Q: What surface of the target does the binder cover?

A: The target is 3799_t:CDS:1 from Glomeromycetes, possibly one domain of it. The helical minibinder lies across a largely hydrophobic face of strands and loops, with charged residues at its edges. All structures and effects here come from computation, not measurement.

Q: Here are the starting sequences.

Target: MNDQISDSNSKPFPVTTRQSARVINGDHTEVLVLGFIDKILVIISQYGSIGSLIYATLEKSPAPLALSPTTASTPLLGIYPTLYQLYVNEIAQLIRNENQGEQRGVVVGLALKERAENEGTLGNTEVFENAMEMIKECKVW

Binder: MSREFRRRVAARAEELRRRSEEEQARLLDRMQGGYREYRRWLRERHAGDPEIVRRQERLVREALLVVAAAELEAR

Folding the sequences together gives this model.
């Protein structure tokens, strides 16, 4: 009956913590966002462990609209394929757009399930779009 | 960015993982701040479900250990 995920926090925490969970294309997907003193940690997991970990800086620029690349990132652990680069870039952009004053570095943990039958881009797009919605629900910036 | 840097980070993170969980928590509190407060919050939030606590605590601790290792190797 109840497909909705309850996300109630009954007790505030000094280090801001938010979490969200959904089933996307049959896969349990968990987003965890923590605001530490000098870092924001964003974890997106479909299998309960850390797959890749990437450090990204938030560049605070009035944005010369066209010419420069968007986000400096440093992979710390695991693989960093093009799909994961899209996640990191979008997360950084989302934070910049919502809080231009945010100065903390962003650490992105990605543990996304590989699907043999979903080689079409539609499955990856659905996971990506849902993950971004879940991250917006978990704002700590 | 180099593959050598990532190898050193992975090796350092593994070294840190061999320490006891309390030693790890102390290190993470010193380098990141707030880790023990997060751990307390998590254990209170899910007091009736130790498997959820173990899983989420491990995810966060592992991520922060890698960050700490990277900071130590970058110095």
């Amino acid at each position: 009956m109840n497909d909705q995920i309850s996300d109630s926090n009954s007790k505030p925490f000094p280090v801001t913590t938010r979490q969200s969970a959904r089933v996307i294309n049959g896969d349990h997907t968990e987003v965890l966002v923590l605001g530490f003193i000098d870092k924001i940690l964003v974890i997106i997991s479909q299998y309960g462990s850390i797959g890749s970990l990437i450090y990204a800086t938030l560049e605070k620029s009035p944005a010369p609209l066209a010419l420069s690349p968007t986000t400096a990132s440093t992979p710390l652990l695991g693989i960093y394929p093009t799909l994961y680069q899209l996640y990191v870039n979008e997360i950084a952009q989302l934070i910049r757009n919502e809080n231009q004053g945010e100065q903390r570095g962003v650490v992105v943990g990605l543990a996304l399930k590989e699907r043999a039958e979903n080689e079409g881009t539609l499955g990856n797009t659905e996971v990506f779009e849902n993950a971004m919605e879940m991250i917006k629900e978990c704002k700590v910036w | 960015m180099s593959r050598e840097f990532r190898r050193r980070v992975a090796a350092r993170a593994e070294e840190l993982r061999r320490r006891s969980e309390e030693e790890q928590a102390r290190l993470l509190d010193r380098m990141q701040g707030g880790y023990r407060e997060y751990r307390r919050w998590l254990r209170e939030r899910h007091a009736g479900d130790p498997e959820i606590v173990r899983r989420q605590e491990r995810l966060v601790r592992e991520a922060l250990l890698v960050v700490a290792a990277a900071e130590l190797e970058a110095r």

What does E71K do, where the binder's Glu71 in helix 4 forms a salt bridge with target Lys39?

A: Predicted affinity is essentially unchanged, so the starting design remains the baseline. Lys71 pairs with target Asp38 but sits near Lys39. With opposite charges side by side, either sign probably finds both attraction and repulsion.

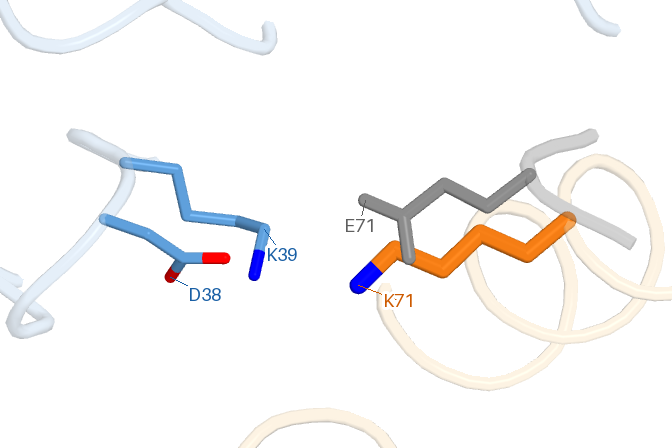
E71K beside Asp38 and Lys39, with the old side chain gray, the new orange and target residues blue. The close-ups each come from a single predicted structure, whose polar contacts are dashed; the text counts only contacts that most of the models share.

Q: What about E37S with A63T? Glu37 in helix 3 rests on target Phe13 and Pro14, and Ala63 in helix 4 on target Leu41.

A: The variant ranks worse. Ser37 only grazes Phe13, while Thr63 reaches Leu41, Ile43 and Leu53. Lost packing or a hydroxyl among hydrophobic groups could be responsible.

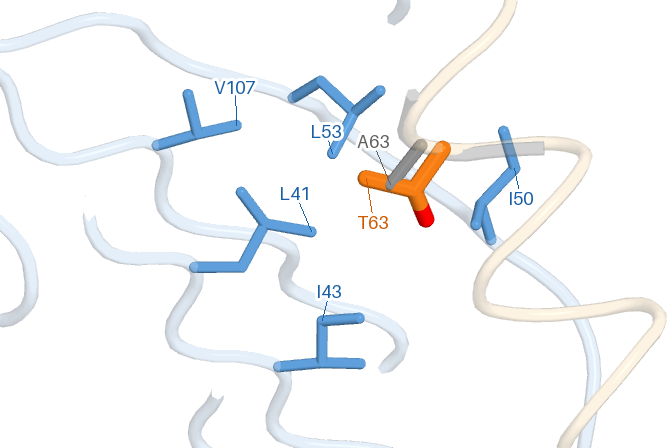
A63T among target Leu41, Ile43 and Leu53.

Q: Leu64 in helix 4 lies against target Phe36. How does L64K fare?

A: Predicted affinity falls sharply, and no reliable binding arrangement emerges. A charged amine is probably a poor replacement for leucine against an aromatic ring.

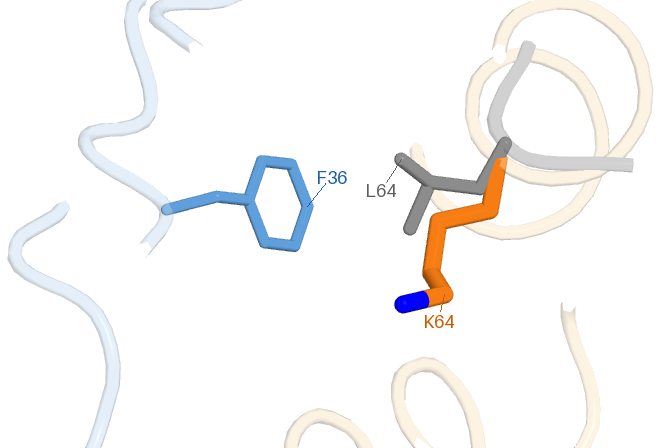
L64K beside target Phe36.

Q: And M31H with V60E? Met31 in helix 2 has no consistent partner, while Val60 in helix 4 touches target Leu34 and Leu41.

A: This is expected to be a much weaker binder, and its placement is uncertain. Burying a carboxylate among leucines is a plausible cause, though M31H may contribute.

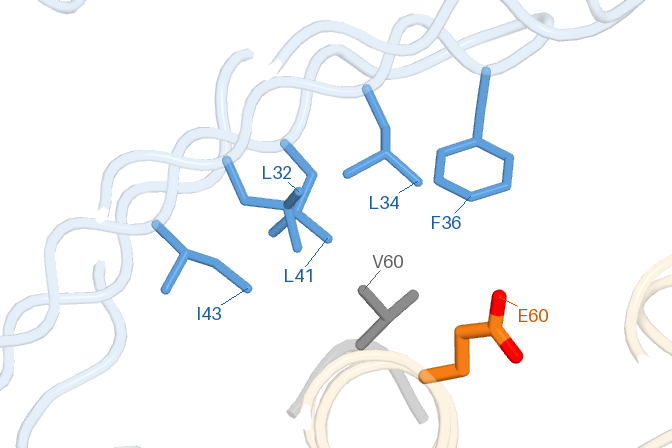
V60E near target Leu34 and Leu41.

Q: L59N with V60W changes that valine and its neighbor Leu59, which contacts target Ser49 and Ile50. What happens?

A: It ranks far worse, with no dependable model of the complex. Asparagine gives up hydrophobic surface, and tryptophan may be too large for the space.

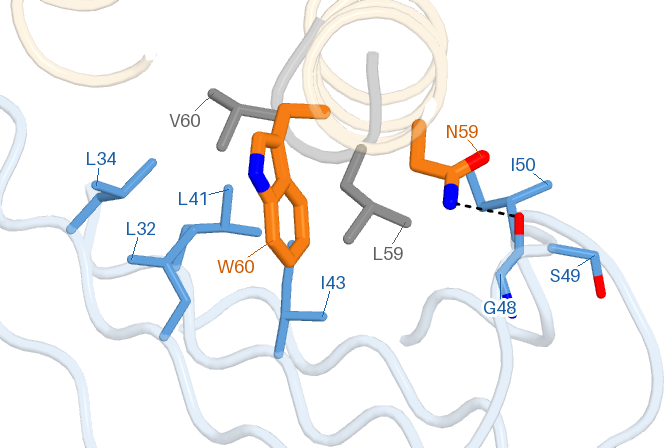
L59N and V60W near target Leu34, Leu41, Ser49 and Ile50.

Q: Gln56 in helix 4 just brushes target Gln19, Glu30 and Leu32. What does Q56R do?

A: The variant is predicted to bind more tightly and becomes the baseline. Arg56 hydrogen-bonds to Gln19, forms a salt bridge with Glu30 and lies against Leu32, which binder Leu59 now touches too. Arginine's long stem and charged tip seem to suit this boundary between hydrophobic and polar surface.

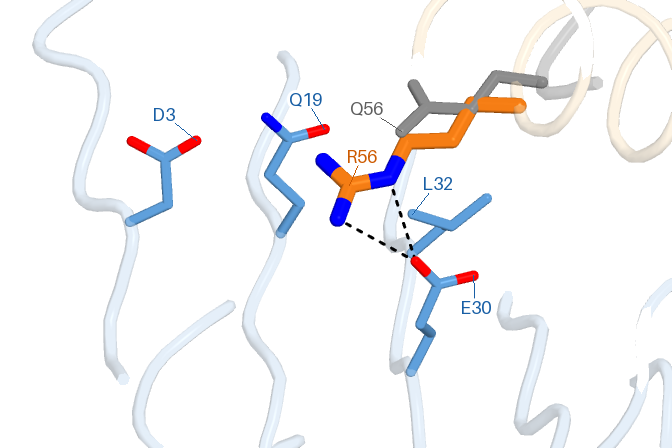
Q56R with target Gln19, Glu30 and Leu32.

Q: How about Y38H, where Tyr38 in helix 3 covers target Thr17 and Leu34?

A: Predicted affinity falls. His38 keeps Leu34 and hydrogen-bonds to Thr17, but binder Leu59 loses target Leu32. The smaller, more polar ring probably covers this patch less well.

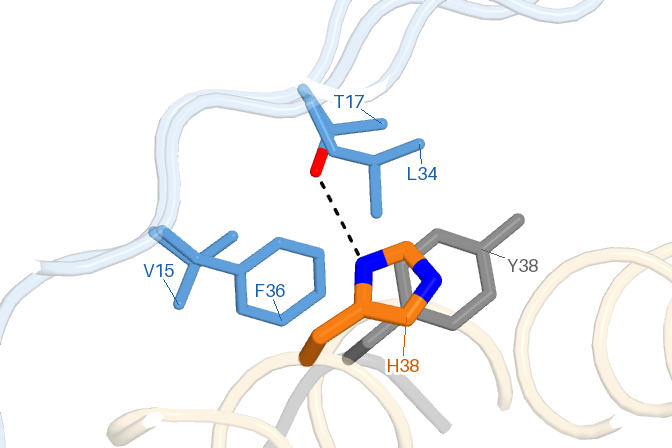
Y38H beside target Thr17 and Leu34.

Q: Ala70 in helix 4 sits against target Leu76. What comes of A70L?

A: It ranks much worse. Leu70 meets target Tyr55 instead, and the binder's Val66 and Leu59 lose target Leu77 and Leu32, respectively. The extra bulk may displace the helix.

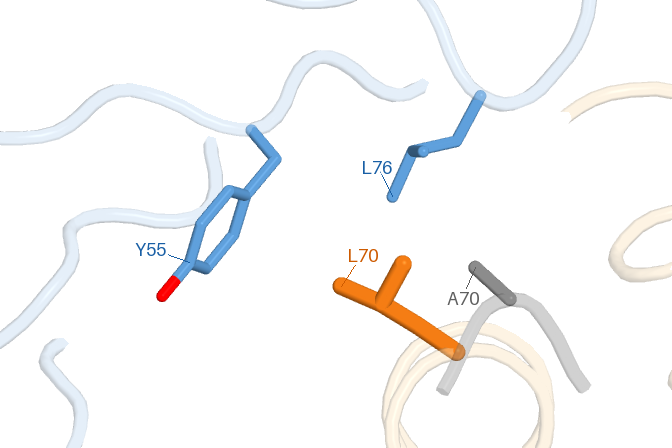
A70L with target Tyr55 and Leu76.

Q: His46 in helix 3 hydrogen-bonds to target Gln19. What about H46Y?

A: The variant is predicted to bind more weakly. Tyr46 makes a hydrogen bond to the same residue, so the contacts leave the drop unexplained.

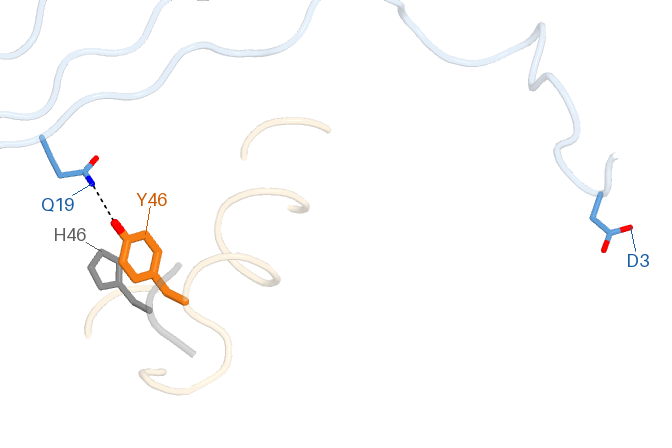
H46Y near target Asp3 and Gln19.

Q: What if V60L comes with V67L? In helix 4, Val60 touches target Leu34, and Val67 touches target Lys39 and Val107.

A: Predicted affinity drops steeply. Both leucines keep those partners and Leu67 adds Leu53, but binder Arg56 and Leu59 come off target Leu32. Longer side chains may prevent the helix from seating closely.

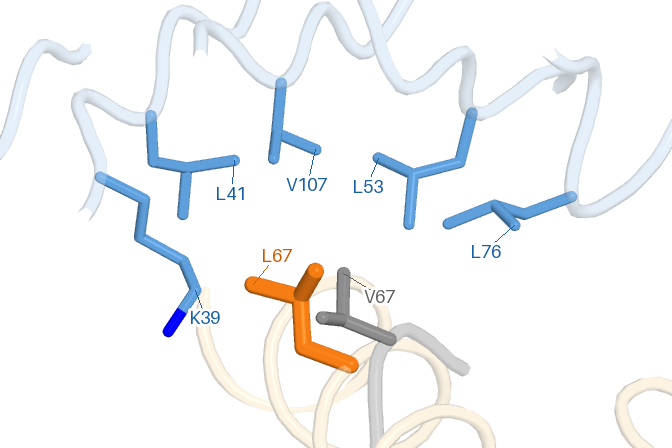
V67L among target Lys39, Leu53 and Val107.

Q: Take A63R with E71R. Ala63 now contacts target Leu41, Ile50 and Leu53, and Glu71 pairs with target Lys39, close to Asp38.

A: This ranks better, and both substitutions enter the baseline. Arg63 lies along Ile43, Ile50 and Leu53 and hydrogen-bonds to the Ile50 backbone, while Arg71 bridges to Asp38, still near Lys39. Binder Leu59 loses target Ser49 and Ile50. This variant alone cannot say which arginine helps.

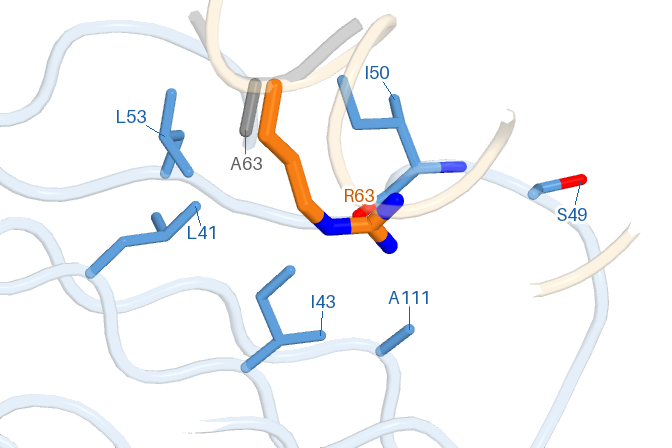
A63R among target Ile43, Ile50 and Leu53.

Q: And Y38F with L59M, where Tyr38 rests on target Thr17 and Leu34, and Leu59 on target Leu32?

A: It ranks about level, so the baseline stays. Phe38 keeps both partners, suggesting the tyrosine hydroxyl is dispensable. Met59 only skims target Glu30, Ile43 and Ser45.

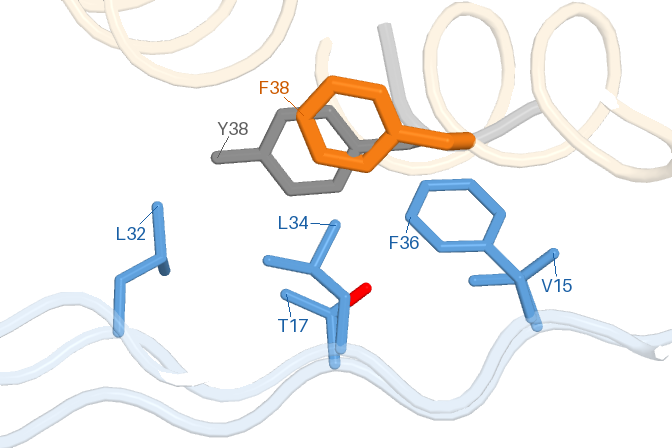
Y38F beside target Thr17 and Leu34.

Q: Tyr35 in helix 3 hardly reaches target Phe36, and Val67 contacts target Val107. How does Y35M with V67F do?

A: A far weaker binder is expected, with no trustworthy placement on the target. Phenylalanine may crowd the valine's site, but Y35M could also matter.

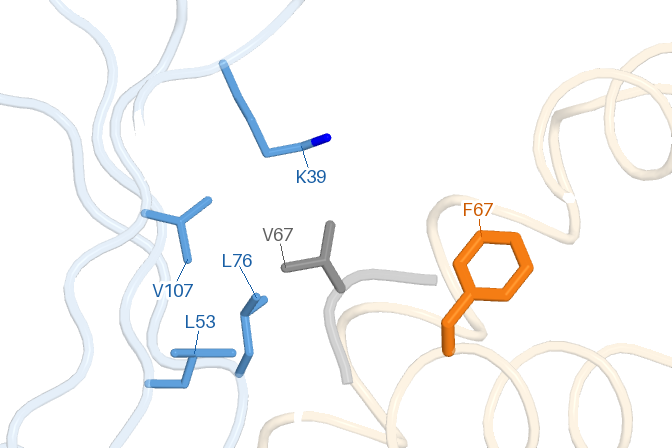
V67F near target Lys39, Leu53 and Val107.

Q: What about E37D, with Glu37 lying against target Pro14?

A: Predicted affinity falls. Asp37 retains the charge and the Pro14 contact, so the contacts offer no clear reason. Aspartate's lower helix propensity is one possibility.

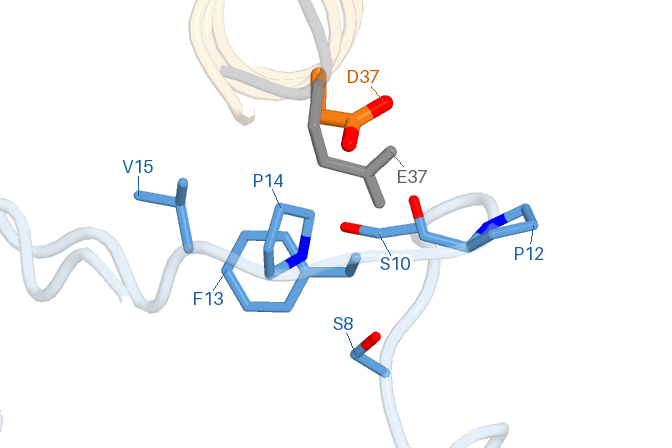
E37D near target Phe13 and Pro14.

Q: The binder's loop residue Gln32 hydrogen-bonds to target Lys39, and its Arg55 in helix 4 pairs with target Glu30. What does Q32D with R55Y do?

A: The variant ranks far worse. Asp32 touches Phe36 and bridges to Lys39, but also approaches Asp38. Tyr55 merely rests against Glu30. Repulsion, the lost arginine salt bridge or both may be to blame.

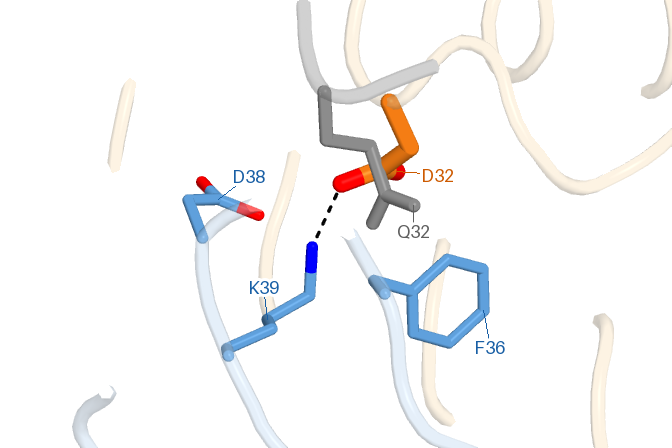
Q32D with target Phe36, Asp38 and Lys39.

Q: Q32R replaces the same glutamine, together with V66I in helix 4, where Val66 touches target Leu53 and Leu77. What follows?

A: It is predicted to bind much more weakly. Arg32 loses the Lys39 hydrogen bond and only grazes target Ile37 and Asp38. Ile66 adds Ile50, yet packing on target Gln19 and Leu32 is lost elsewhere, perhaps because the binder shifts.

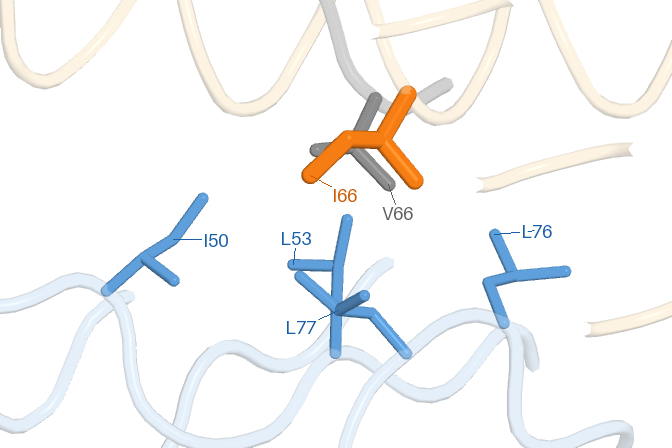
V66I among target Ile50, Leu53 and Leu77.

Q: Arg63 contacts target Ile43, Ile50 and Leu53 and bonds to the Ile50 backbone. What does R63A do?

A: Predicted affinity rises, making this the baseline. Ala63 touches Leu41, and binder Leu59 settles onto target Ser45, Ser49 and Ile50. The small side chain probably lets the helix sit closer. This also points to E71R as the source of the earlier gain, although the contacts do not explain why it helps when E71K does not.

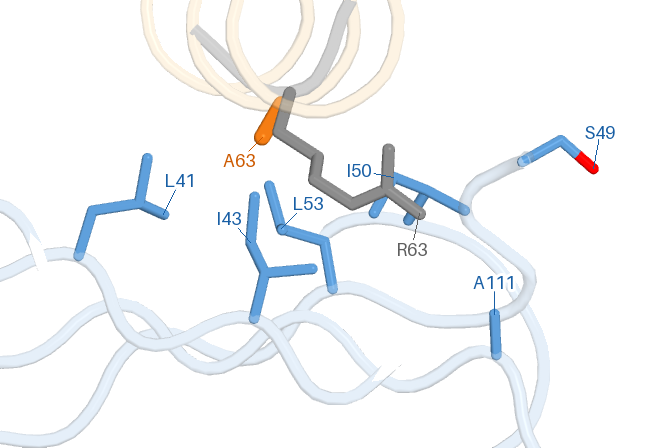
R63A near target Leu41, Ile43, Ile50 and Leu53.

Q: How about R6Y with V67S? Arg6 in helix 1 lies on target Pro75 and Leu76, and Val67 on target Val107.

A: This ranks worse. Tyr6 contacts Leu76 and Leu77 and hydrogen-bonds to the Gly78 backbone, while Ser67 makes only glancing contacts. Lost hydrophobic packing at binder position 67 may outweigh any gain, though neither substitution appears alone.

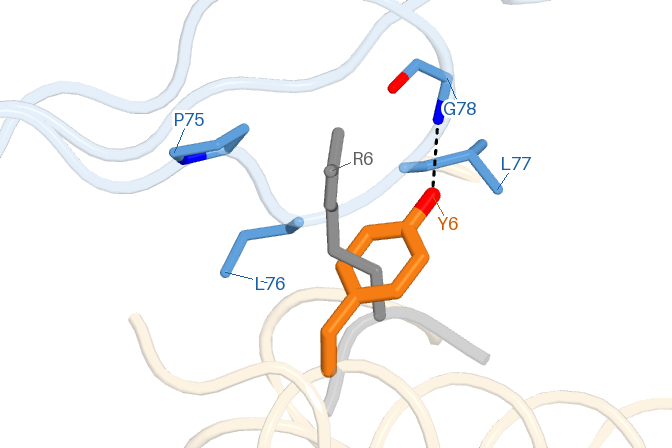
R6Y with target Pro75, Leu76, Leu77 and Gly78.

Q: And V60L with A63L, where Val60 touches target Leu34 and Ala63 touches target Leu41?

A: The variant is expected to be a much weaker binder, and its position on the target is unresolved. Enlarging residues on successive helical turns probably overfills the interface.

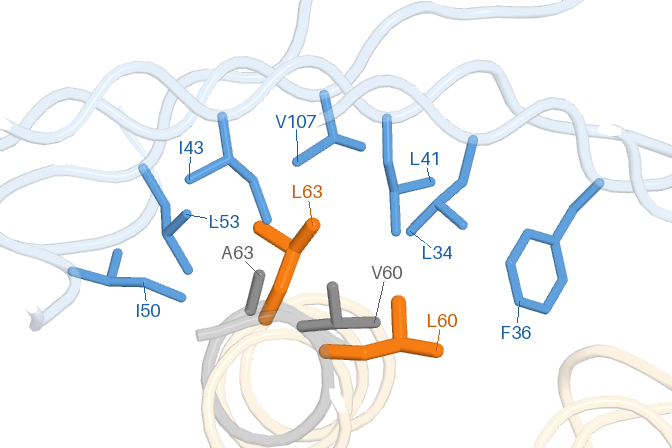
V60L and A63L near target Leu34, Leu41 and Leu53.

Q: Which design comes out best?

A: The one carrying Q56R and E71R, which ranks far better than the start and has a confidently modelled interface.

Its sequence is: MSREFRRRVAARAEELRRRSEEEQARLLDRMQGGYREYRRWLRERHAGDPEIVRRRERLVREALLVVAAARLEAR

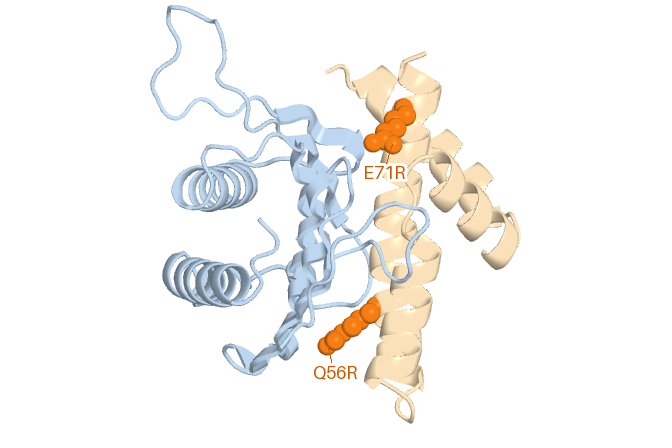
The final complex, with the target pale blue, the binder pale orange and side chains that differ from the start as orange spheres.

Q: So what does this target want from a binder?

A: The predictions favor a closely seated helix 4 with compact hydrophobic side chains. The binder's Val60, Ala63, Val66, Val67 and Ala70 cover target Leu34, Leu41, Leu53, Leu76, Leu77 and Val107, with binder Leu59 on target Ile50 and Leu64 on target Phe36. Helix 3 appears best served by tyrosine or phenylalanine at 38, glutamate at 37 and histidine at 46.

At the edges, they favor binder arginines at 55 and 56 facing target Glu30 and at 71 facing target Asp38, with neutral binder Gln32 beside target Lys39. They disfavor charge or extra bulk in the hydrophobic center, most directly at binder positions 63, 64 and 70. The evidence at 60, 66 and 67 is less certain, because those substitutions always come in pairs.